# Side-chain swaps in an antibody against a PepSY domain-containing protein

Target, a PepSY domain-containing protein from Massilia: MIAGALIAVLSGAACANPVHMTLAKMTQTKRKAALGEAVTDAGIKCIGIKRAIYQGSDERDTALWSARCVDGRLFAVEIDSDAQGTTRVQRCKSRKRGASNCKFKGRF

Starting antibody Fv, numbered sequentially along each chain: VH: EVQLVESGGGLVQPGRSLRLSCTASGFTLSKYWMDWVRQAPGKGLEWVAEIEHLDDLIHTEYAESVKGRFTISRDDSKSIVYLQMNSLRTEDTALYYCTRLRLKSESGNYYYITDVWGKGTTVTVSS VL: DIQMTQSPSSVSASVGDRVTITCRASQSIDDDLNWYQQKPGKAPKLLIYKASTLQSGVPSRFSGSGSGTDFTLTISSLQPEDFASYFCQQEYEQPITFGGGTKVEME

Predicted starting complex, target first:
Amino acid sequence: MIAGALIAVLSGAACANPVHMTLAKMTQTKRKAALGEAVTDAGIKCIGIKRAIYQGSDERDTALWSARCVDGRLFAVEIDSDAQGTTRVQRCKSRKRGASNCKFKGRF
Amino acid sequence: EVQLVESGGGLVQPGRSLRLSCTASGFTLSKYWMDWVRQAPGKGLEWVAEIEHLDDLIHTEYAESVKGRFTISRDDSKSIVYLQMNSLRTEDTALYYCTRLRLKSESGNYYYITDVWGKGTTVTVSS
Amino acid sequence: DIQMTQSPSSVSASVGDRVTITCRASQSIDDDLNWYQQKPGKAPKLLIYKASTLQSGVPSRFSGSGSGTDFTLTISSLQPEDFASYFCQQEYEQPITFGGGTKVEME
């Protein structure tokens, strides 16, 4: 079994954020589906993700993905670095109205 | 210690090409968006280009003054960011900095700060 | 594009002086304003982000204030190591843009 090698990998390369690393290696189609499931699991109905961009990770290695639903709504999907990849979803407010909570980079 | 070290600058004639490298150490490059920013002699700072970390799609942005001539790229396995500069002009003469953008996440507010700069590499475009 | 106008362009000051530098944006940028210090031949150093938040390791004699269009960097008691150039930068929208800088030099 890989328990000993897994511990070394988790404390080295993989322990940064294993769920994020899985998401980052997916094809665009599978990634959109996974992020769509995260949005739906948070109680938000979204038929599909139109575009998703990795925005970076914070000091705790929590990964941030921006995800735009086909209906135009924009979401922040936070994925913690724990083994389960604890996930939080927040809706982004319009940037043009000031007080925007999501100053994301990249084209949507 | 977090460091960015630029290299590849030099003296070149107009119309020639040059490739800058930015070597990152002390952090995982693949987690960060990276910029190039330049400063012409006696002038202010001008943003040049930005590259996202990741996925099947590389997302890049360029200042209007360099679009079509400059290409930003990255090799995360080597921890290097590149700036390929083609069709160089005298107005491209500057000190070129590589910069790191840190994501801040505060109670559902998400934004970036430029928290690390290199010392720069000088590009002189002159006949 | 958002224009950042910084003043004064230079200031002559002595150790112990209070120095104030201003930055004005051509449109509201909320508090998305950063301040940097740059010494000759050295990398720029982030001092303040989000208008008023001190970066880790920056001395408390530095402070920032403002929101909307008008912003101020203050050095409460100038030290010998503070003779440098200072510039502001908006991060409200692309392209990110910088102020023209203020050189703080010894009188």

All structures and binding changes here are computed predictions, not measurements.

## Trial 1: heavy-chain L57D

What happens when heavy-chain Leu57, in CDR-H2, becomes aspartate?

Result: The swap ties with the starting design in silico, so the start remains the baseline. Leu57 only grazes target Gln28 and Arg51, whereas Asp57 forms a salt bridge with Arg51. Heavy-chain His53 also gains a hydrogen bond to the backbone of target Tyr54. The cost of stripping water from these groups may cancel the gain.

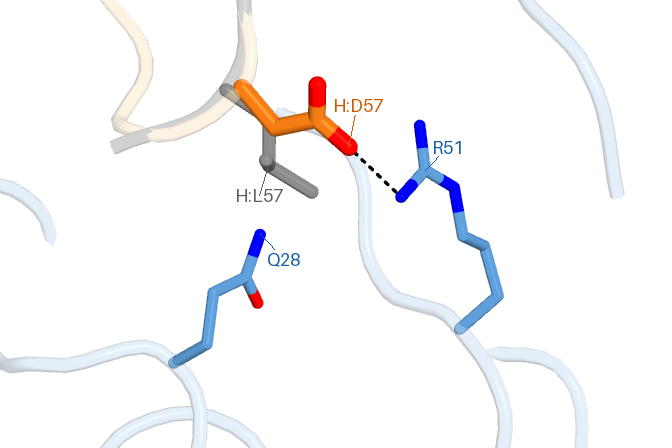
Heavy-chain L57D beside target Gln28 and Arg51, with the old side chain gray, the new one orange and target residues blue. The close-ups each come from a single predicted structure, whose polar contacts are dashed; the text follows the consensus of the predictions, so the two can differ.

## Trial 2: heavy-chain K31Y

How does tyrosine fare in place of heavy-chain Lys31, in CDR-H1?

Result: It underperforms the baseline badly in silico and is dropped. Lys31 forms a salt bridge with target Asp61, which a bulky, neutral ring cannot reproduce. That loss is a plausible cause, but the variant cannot be placed reliably on the target.

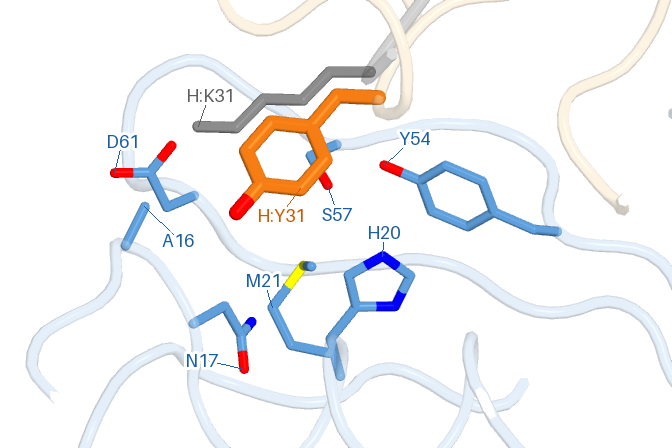
Heavy-chain K31Y with target residues including Tyr54, Ser57 and Asp61.

## Trial 3: light-chain D32Q

What follows from changing light-chain Asp32, in CDR-L1, to glutamine?

Result: In silico, the variant underperforms by a wide margin, and the baseline stands. Asp32 pairs with the positive charge of target Lys103, whereas glutamine could offer hydrogen bonds but no countercharge. The charge probably matters, though no trustworthy model of the new complex emerges.

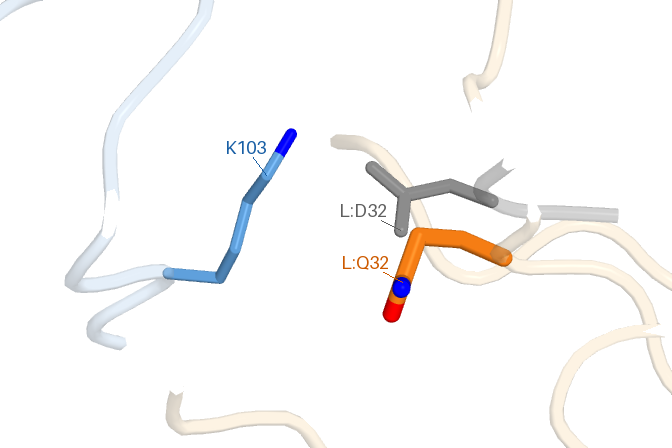
Light-chain D32Q with target Lys103.

## Trial 4: light-chain E93D

What does shortening light-chain Glu93, in CDR-L3, to aspartate do?

Result: The swap outperforms the baseline in silico and is carried forward. Glu93 has no consistent contact with the target. Asp93 brushes target Arg97 and Gly98, and neighboring light-chain Tyr92 now rests against Gly98. The shorter acid may help indirectly, by letting the loop settle closer.

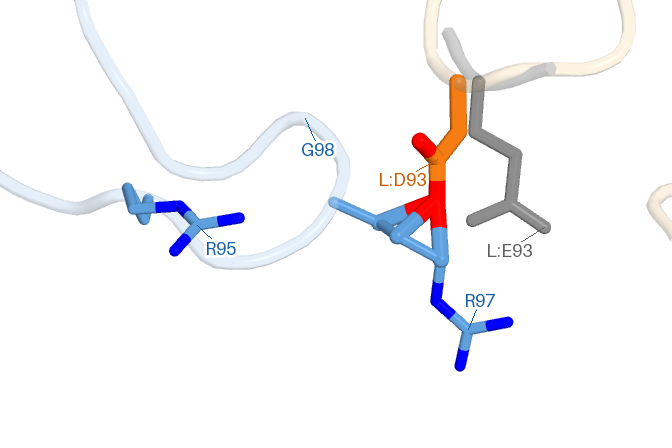
Light-chain E93D with target Arg95, Arg97 and Gly98.

## Trial 5: heavy-chain L54F

How does phenylalanine compare with heavy-chain Leu54, in CDR-H2?

Result: Phenylalanine underperforms in silico, so leucine stays. Leu54 lies against target Ala24, Tyr54 and Trp65. The ring keeps both aromatic partners but trades Ala24 for Ile53, while heavy-chain Glu61 loses its packing against target Arg107. The added bulk may shift how the antibody sits.

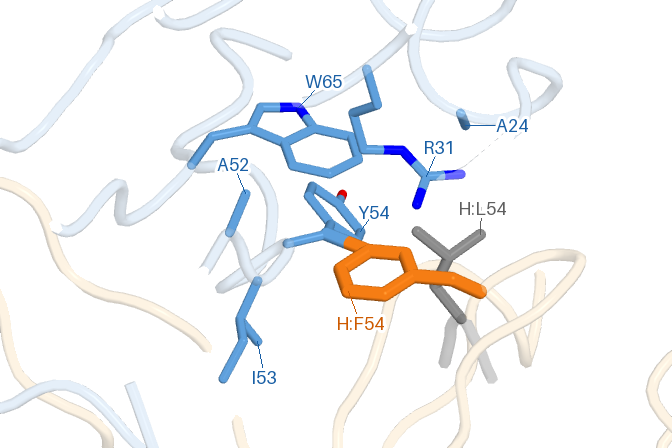
Heavy-chain L54F with target residues including Ala24, Ile53, Tyr54 and Trp65.

## Trial 6: heavy-chain H53K and K104L

What happens when heavy-chain His53 (CDR-H2) becomes lysine and Lys104 (CDR-H3) becomes leucine?

Result: The pair greatly underperforms in silico and is discarded. In the baseline, His53 packs against target Tyr54, and Lys104 forms a salt bridge with target Glu59. The swaps remove the ring from one contact and the charge from the other. Either could be responsible, and the variant has no dependable pose to inspect.

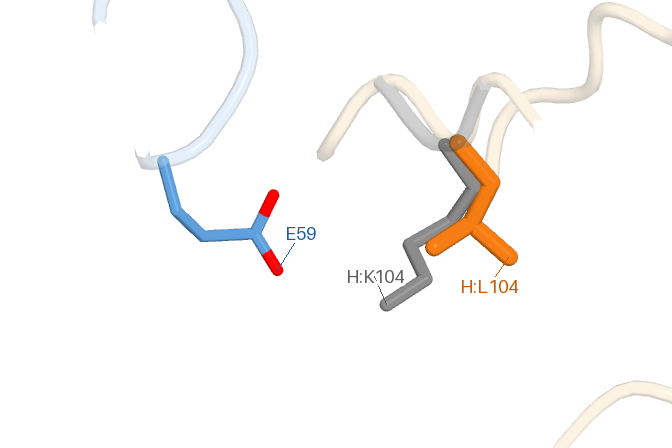
Heavy-chain K104L with target Glu59.

## Trial 7: heavy-chain E52N

How does asparagine fare in place of heavy-chain Glu52, in CDR-H2?

Result: This variant outperforms in silico and becomes the baseline. Glu52 merely skims target Ile53 and Tyr54, while Asn52 hydrogen-bonds to the Tyr54 backbone. A compact, neutral amide can both donate and accept hydrogen bonds, and probably suits this strand better than an unpaired charge.

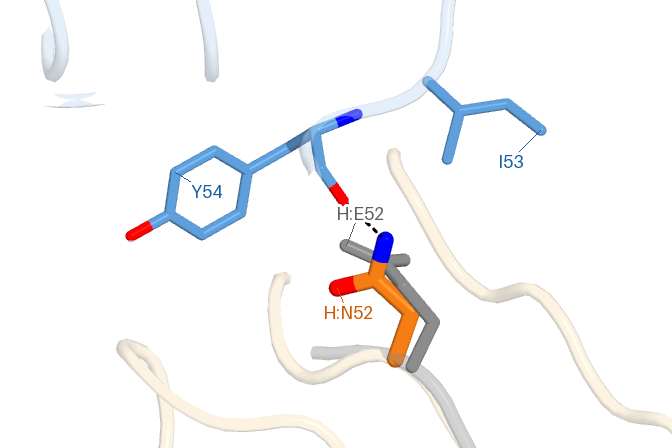
Heavy-chain E52N with target Ile53 and Tyr54.

## Trial 8: heavy-chain L57I

What does exchanging heavy-chain Leu57, in CDR-H2, for isoleucine do?

Result: The two perform about equally in silico, and the baseline is unchanged. Leu57 by now lies against target Arg31 and Trp65, whereas Ile57 meets Gln28. One set of packing contacts seems to substitute for the other.

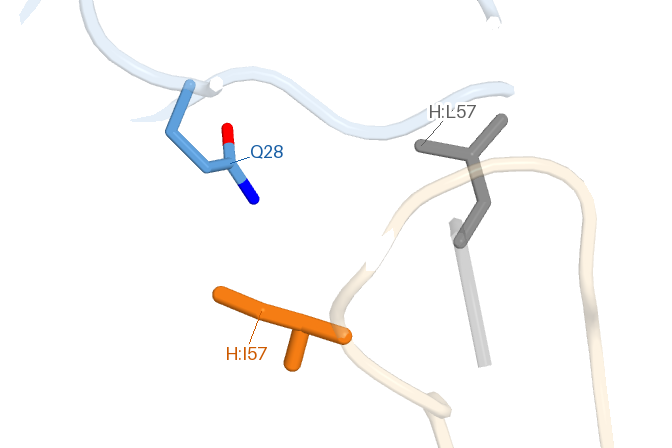
Heavy-chain L57I with target Gln28, the old binder overlaid on the new pose.

## Trial 9: heavy-chain N52W and Y112Q

What follows when heavy-chain Asn52 (CDR-H2) becomes tryptophan and Tyr112 (CDR-H3) becomes glutamine?

Result: Together they underperform in silico, and neither is kept. Trp52 touches target Gly106 instead of bonding to the Tyr54 backbone. Gln112 retains the hydrogen bond to the backbone of target Gln55, but loses the bond to its side chain and the packing against Gln55 and Lys105. Heavy-chain Leu101 also leaves Lys105, although light-chain Asp30 gains a salt bridge with target Lys103. The lost packing may matter, but neither swap can be blamed alone.

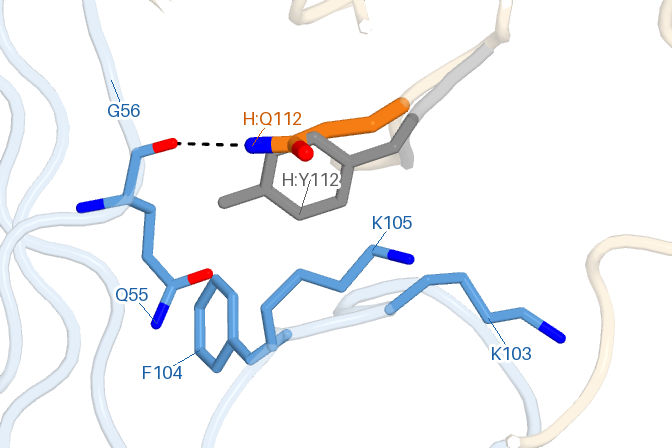
Heavy-chain Y112Q with target residues including Gln55 and Lys105.

## Trial 10: heavy-chain N109T and light-chain D32E

How does the design respond to threonine for heavy-chain Asn109 (CDR-H3) and glutamate for light-chain Asp32 (CDR-L1)?

Result: It underperforms in silico, leaving the baseline in place. Thr109, like Asn109, hardly reaches target Asn101. Asp32 packs and forms a salt bridge with target Lys103, but Glu32 only grazes it, while the backbone of light-chain Tyr92 gains a hydrogen bond to that lysine. The longer acid may fit poorly, though threonine could contribute too.

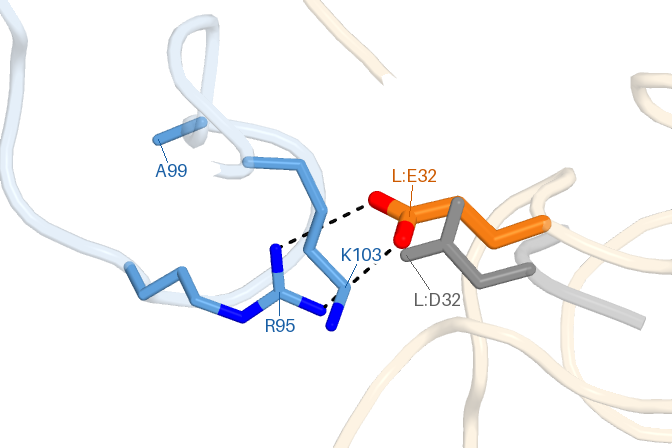
Light-chain D32E with target Arg95, Ala99 and Lys103.

## Trial 11: heavy-chain D56L and G108E

What happens when heavy-chain Asp56 (CDR-H2) becomes leucine and Gly108 (CDR-H3) becomes glutamate?

Result: The pair roughly matches the baseline in silico and is not adopted. Leu56 gives up a salt bridge with target Arg31 for packing against Lys25. Glu108 keeps glycine's backbone hydrogen bond to target Asn101 and adds contact with Gln90. At target Tyr54, heavy-chain His53 gains packing as Asn52 loses its hydrogen bond, and light-chain Asp30 pairs with target Lys103. Gains and losses appear to balance.

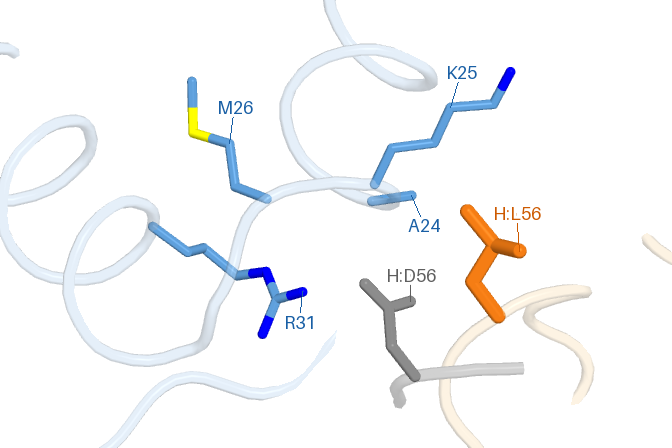
Heavy-chain D56L with target residues including Lys25 and Arg31.

## Trial 12: heavy-chain W33E

How does glutamate compare with heavy-chain Trp33, in CDR-H1?

Result: Glutamate underperforms severely in silico, so tryptophan stays. Trp33 lies across target Ile53, Gln55 and Lys105 and hydrogen-bonds to the Gln55 backbone. Glu33 keeps only the Lys105 packing. Heavy-chain Asn52 also loses its bond to target Tyr54, and heavy-chain Leu101 its contact with Lys105. An acid apparently cannot replace the broad indole and its hydrogen-bond donor, even beside a lysine.

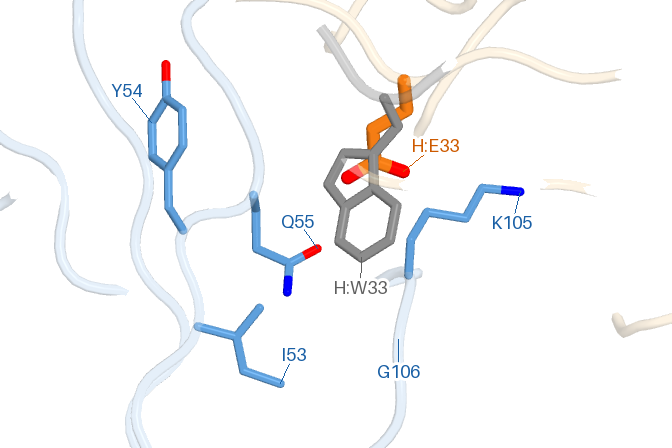
Heavy-chain W33E with target residues including Ile53, Gln55 and Lys105.

## Trial 13: heavy-chain L57D and light-chain E91D

What follows when heavy-chain Leu57 (CDR-H2) and light-chain Glu91 (CDR-L3) both become aspartate?

Result: In silico the combination outperforms the baseline, and both swaps are carried forward. Asp57 hydrogen-bonds to target Gln28, replacing leucine's packing against Arg31 and Trp65. Glu91 only brushes target Lys105, whereas Asp91 engages Arg97 through a salt bridge and a backbone hydrogen bond. Heavy-chain His53 packs against target Tyr54 and takes over from Asn52 in bonding to its backbone. Because L57D alone is neutral in Trial 1, E91D may contribute more, but that comparison involves a different baseline.

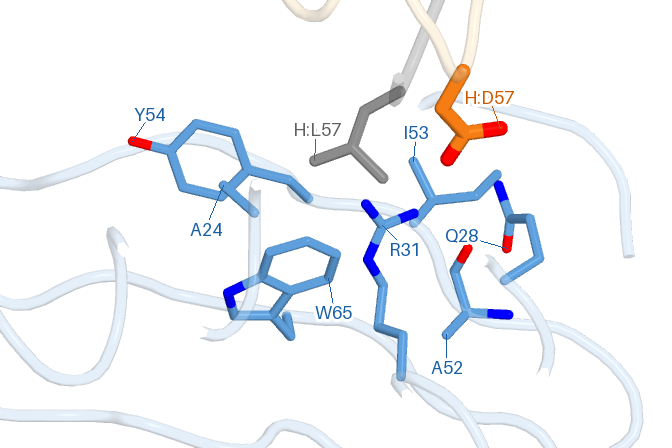
Heavy-chain L57D with target residues including Gln28, Arg31 and Trp65.

## Trial 14: heavy-chain Y111W and Y112S

How does the design respond to tryptophan for heavy-chain Tyr111 and serine for Tyr112, both in CDR-H3?

Result: The variant underperforms in silico and is set aside. Trp111 packs against target Lys103, as Tyr111 does. Ser112 loses tyrosine's hydrogen bonds and packing with target Gln55 and scarcely reaches Lys105. Heavy-chain Trp33 also loses its bond to Gln55, while heavy-chain Leu54 and Asp56 gain contacts with target Trp65 and Gln28, respectively. As in Trial 9, losing the Tyr112 ring is a likely cause, though it is not tested alone.

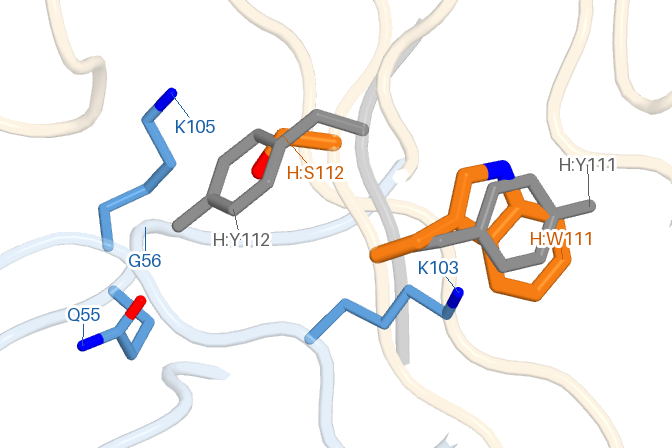
Heavy-chain Y111W and Y112S with target Gln55, Gly56, Lys103 and Lys105.

## Trial 15: heavy-chain L103P and Y110R

What happens when heavy-chain Leu103 becomes proline and Tyr110 becomes arginine, both in CDR-H3?

Result: The swaps underperform heavily in silico, and the baseline holds. Leu103 covers target Gly56, Ser57 and Leu64. Tyr110 nestles among target Leu64, Ala76, Glu78, Gln90, Cys102 and Phe104, hydrogen-bonds to Glu78, and pairs backbone to backbone with Asn101 and Lys103. The variant yields no credible complex. Proline may distort the loop, arginine may be ill suited to a partly nonpolar site, or both.

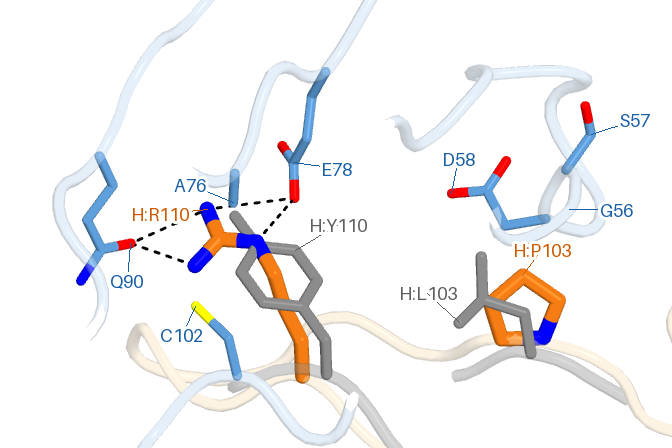
Heavy-chain L103P and Y110R with target residues including Gly56, Ser57, Ala76 and Glu78.

## Trial 16: heavy-chain E50D

What does shortening heavy-chain Glu50, in CDR-H2, to aspartate do?

Result: Aspartate underperforms in silico, so glutamate is retained. Both acids pack against target Lys105 and form a salt bridge with it, and heavy-chain Trp33 even gains contact with target Gly106. The contacts do not explain the decline.

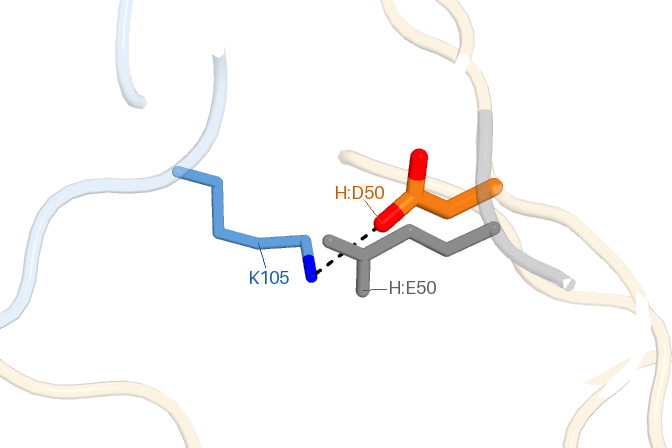
Heavy-chain E50D with target Lys105.

## The design with heavy-chain E52N and L57D and light-chain E91D and E93D

The best design overall carries these four swaps, far outperforms the start in silico and has a confidently predicted interface.

Its sequence: VH: EVQLVESGGGLVQPGRSLRLSCTASGFTLSKYWMDWVRQAPGKGLEWVAEINHLDDDIHTEYAESVKGRFTISRDDSKSIVYLQMNSLRTEDTALYYCTRLRLKSESGNYYYITDVWGKGTTVTVSS VL: DIQMTQSPSSVSASVGDRVTITCRASQSIDDDLNWYQQKPGKAPKLLIYKASTLQSGVPSRFSGSGSGTDFTLTISSLQPEDFASYFCQQDYDQPITFGGGTKVEME

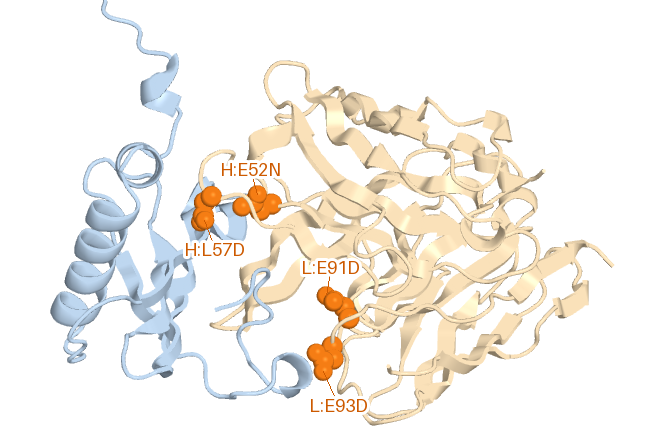
The whole final complex, with the target pale blue, the binder pale orange and side chains that differ from the start as orange spheres.

## What this target wants from a binder

The predictions favor a core of aromatic residues that both pack and hydrogen-bond. Heavy-chain Trp33 and Tyr112 hold target Gln55 and Lys105, while heavy-chain Tyr110 and nonpolar Leu103 cover the strands around target Leu64.

Around this core, they favor acids facing the target's basic residues: light-chain Asp91 with Arg97, light-chain Asp32 with Lys103, heavy-chain Glu50 with Lys105, and heavy-chain Glu61 with Arg107. The preferred length depends on the site. Aspartate does better at light-chain 93 and glutamate at heavy-chain 50, and paired swaps tentatively point to aspartate at light-chain 32 and 91.

In heavy-chain CDR-H2, the predictions prefer asparagine to glutamate at 52, although its hydrogen bond does not persist, and leucine to phenylalanine at 54. Position 57 tolerates either a branched nonpolar side chain or aspartate.

Swaps to avoid are those that strip out the core rings or neutralize light-chain Asp32. Heavy-chain Lys31 also seems worth keeping, though its salt bridge is absent from the final model, as do heavy-chain His53 and Lys104, which are tested only together. A new salt bridge at one site does not guarantee better predicted binding overall.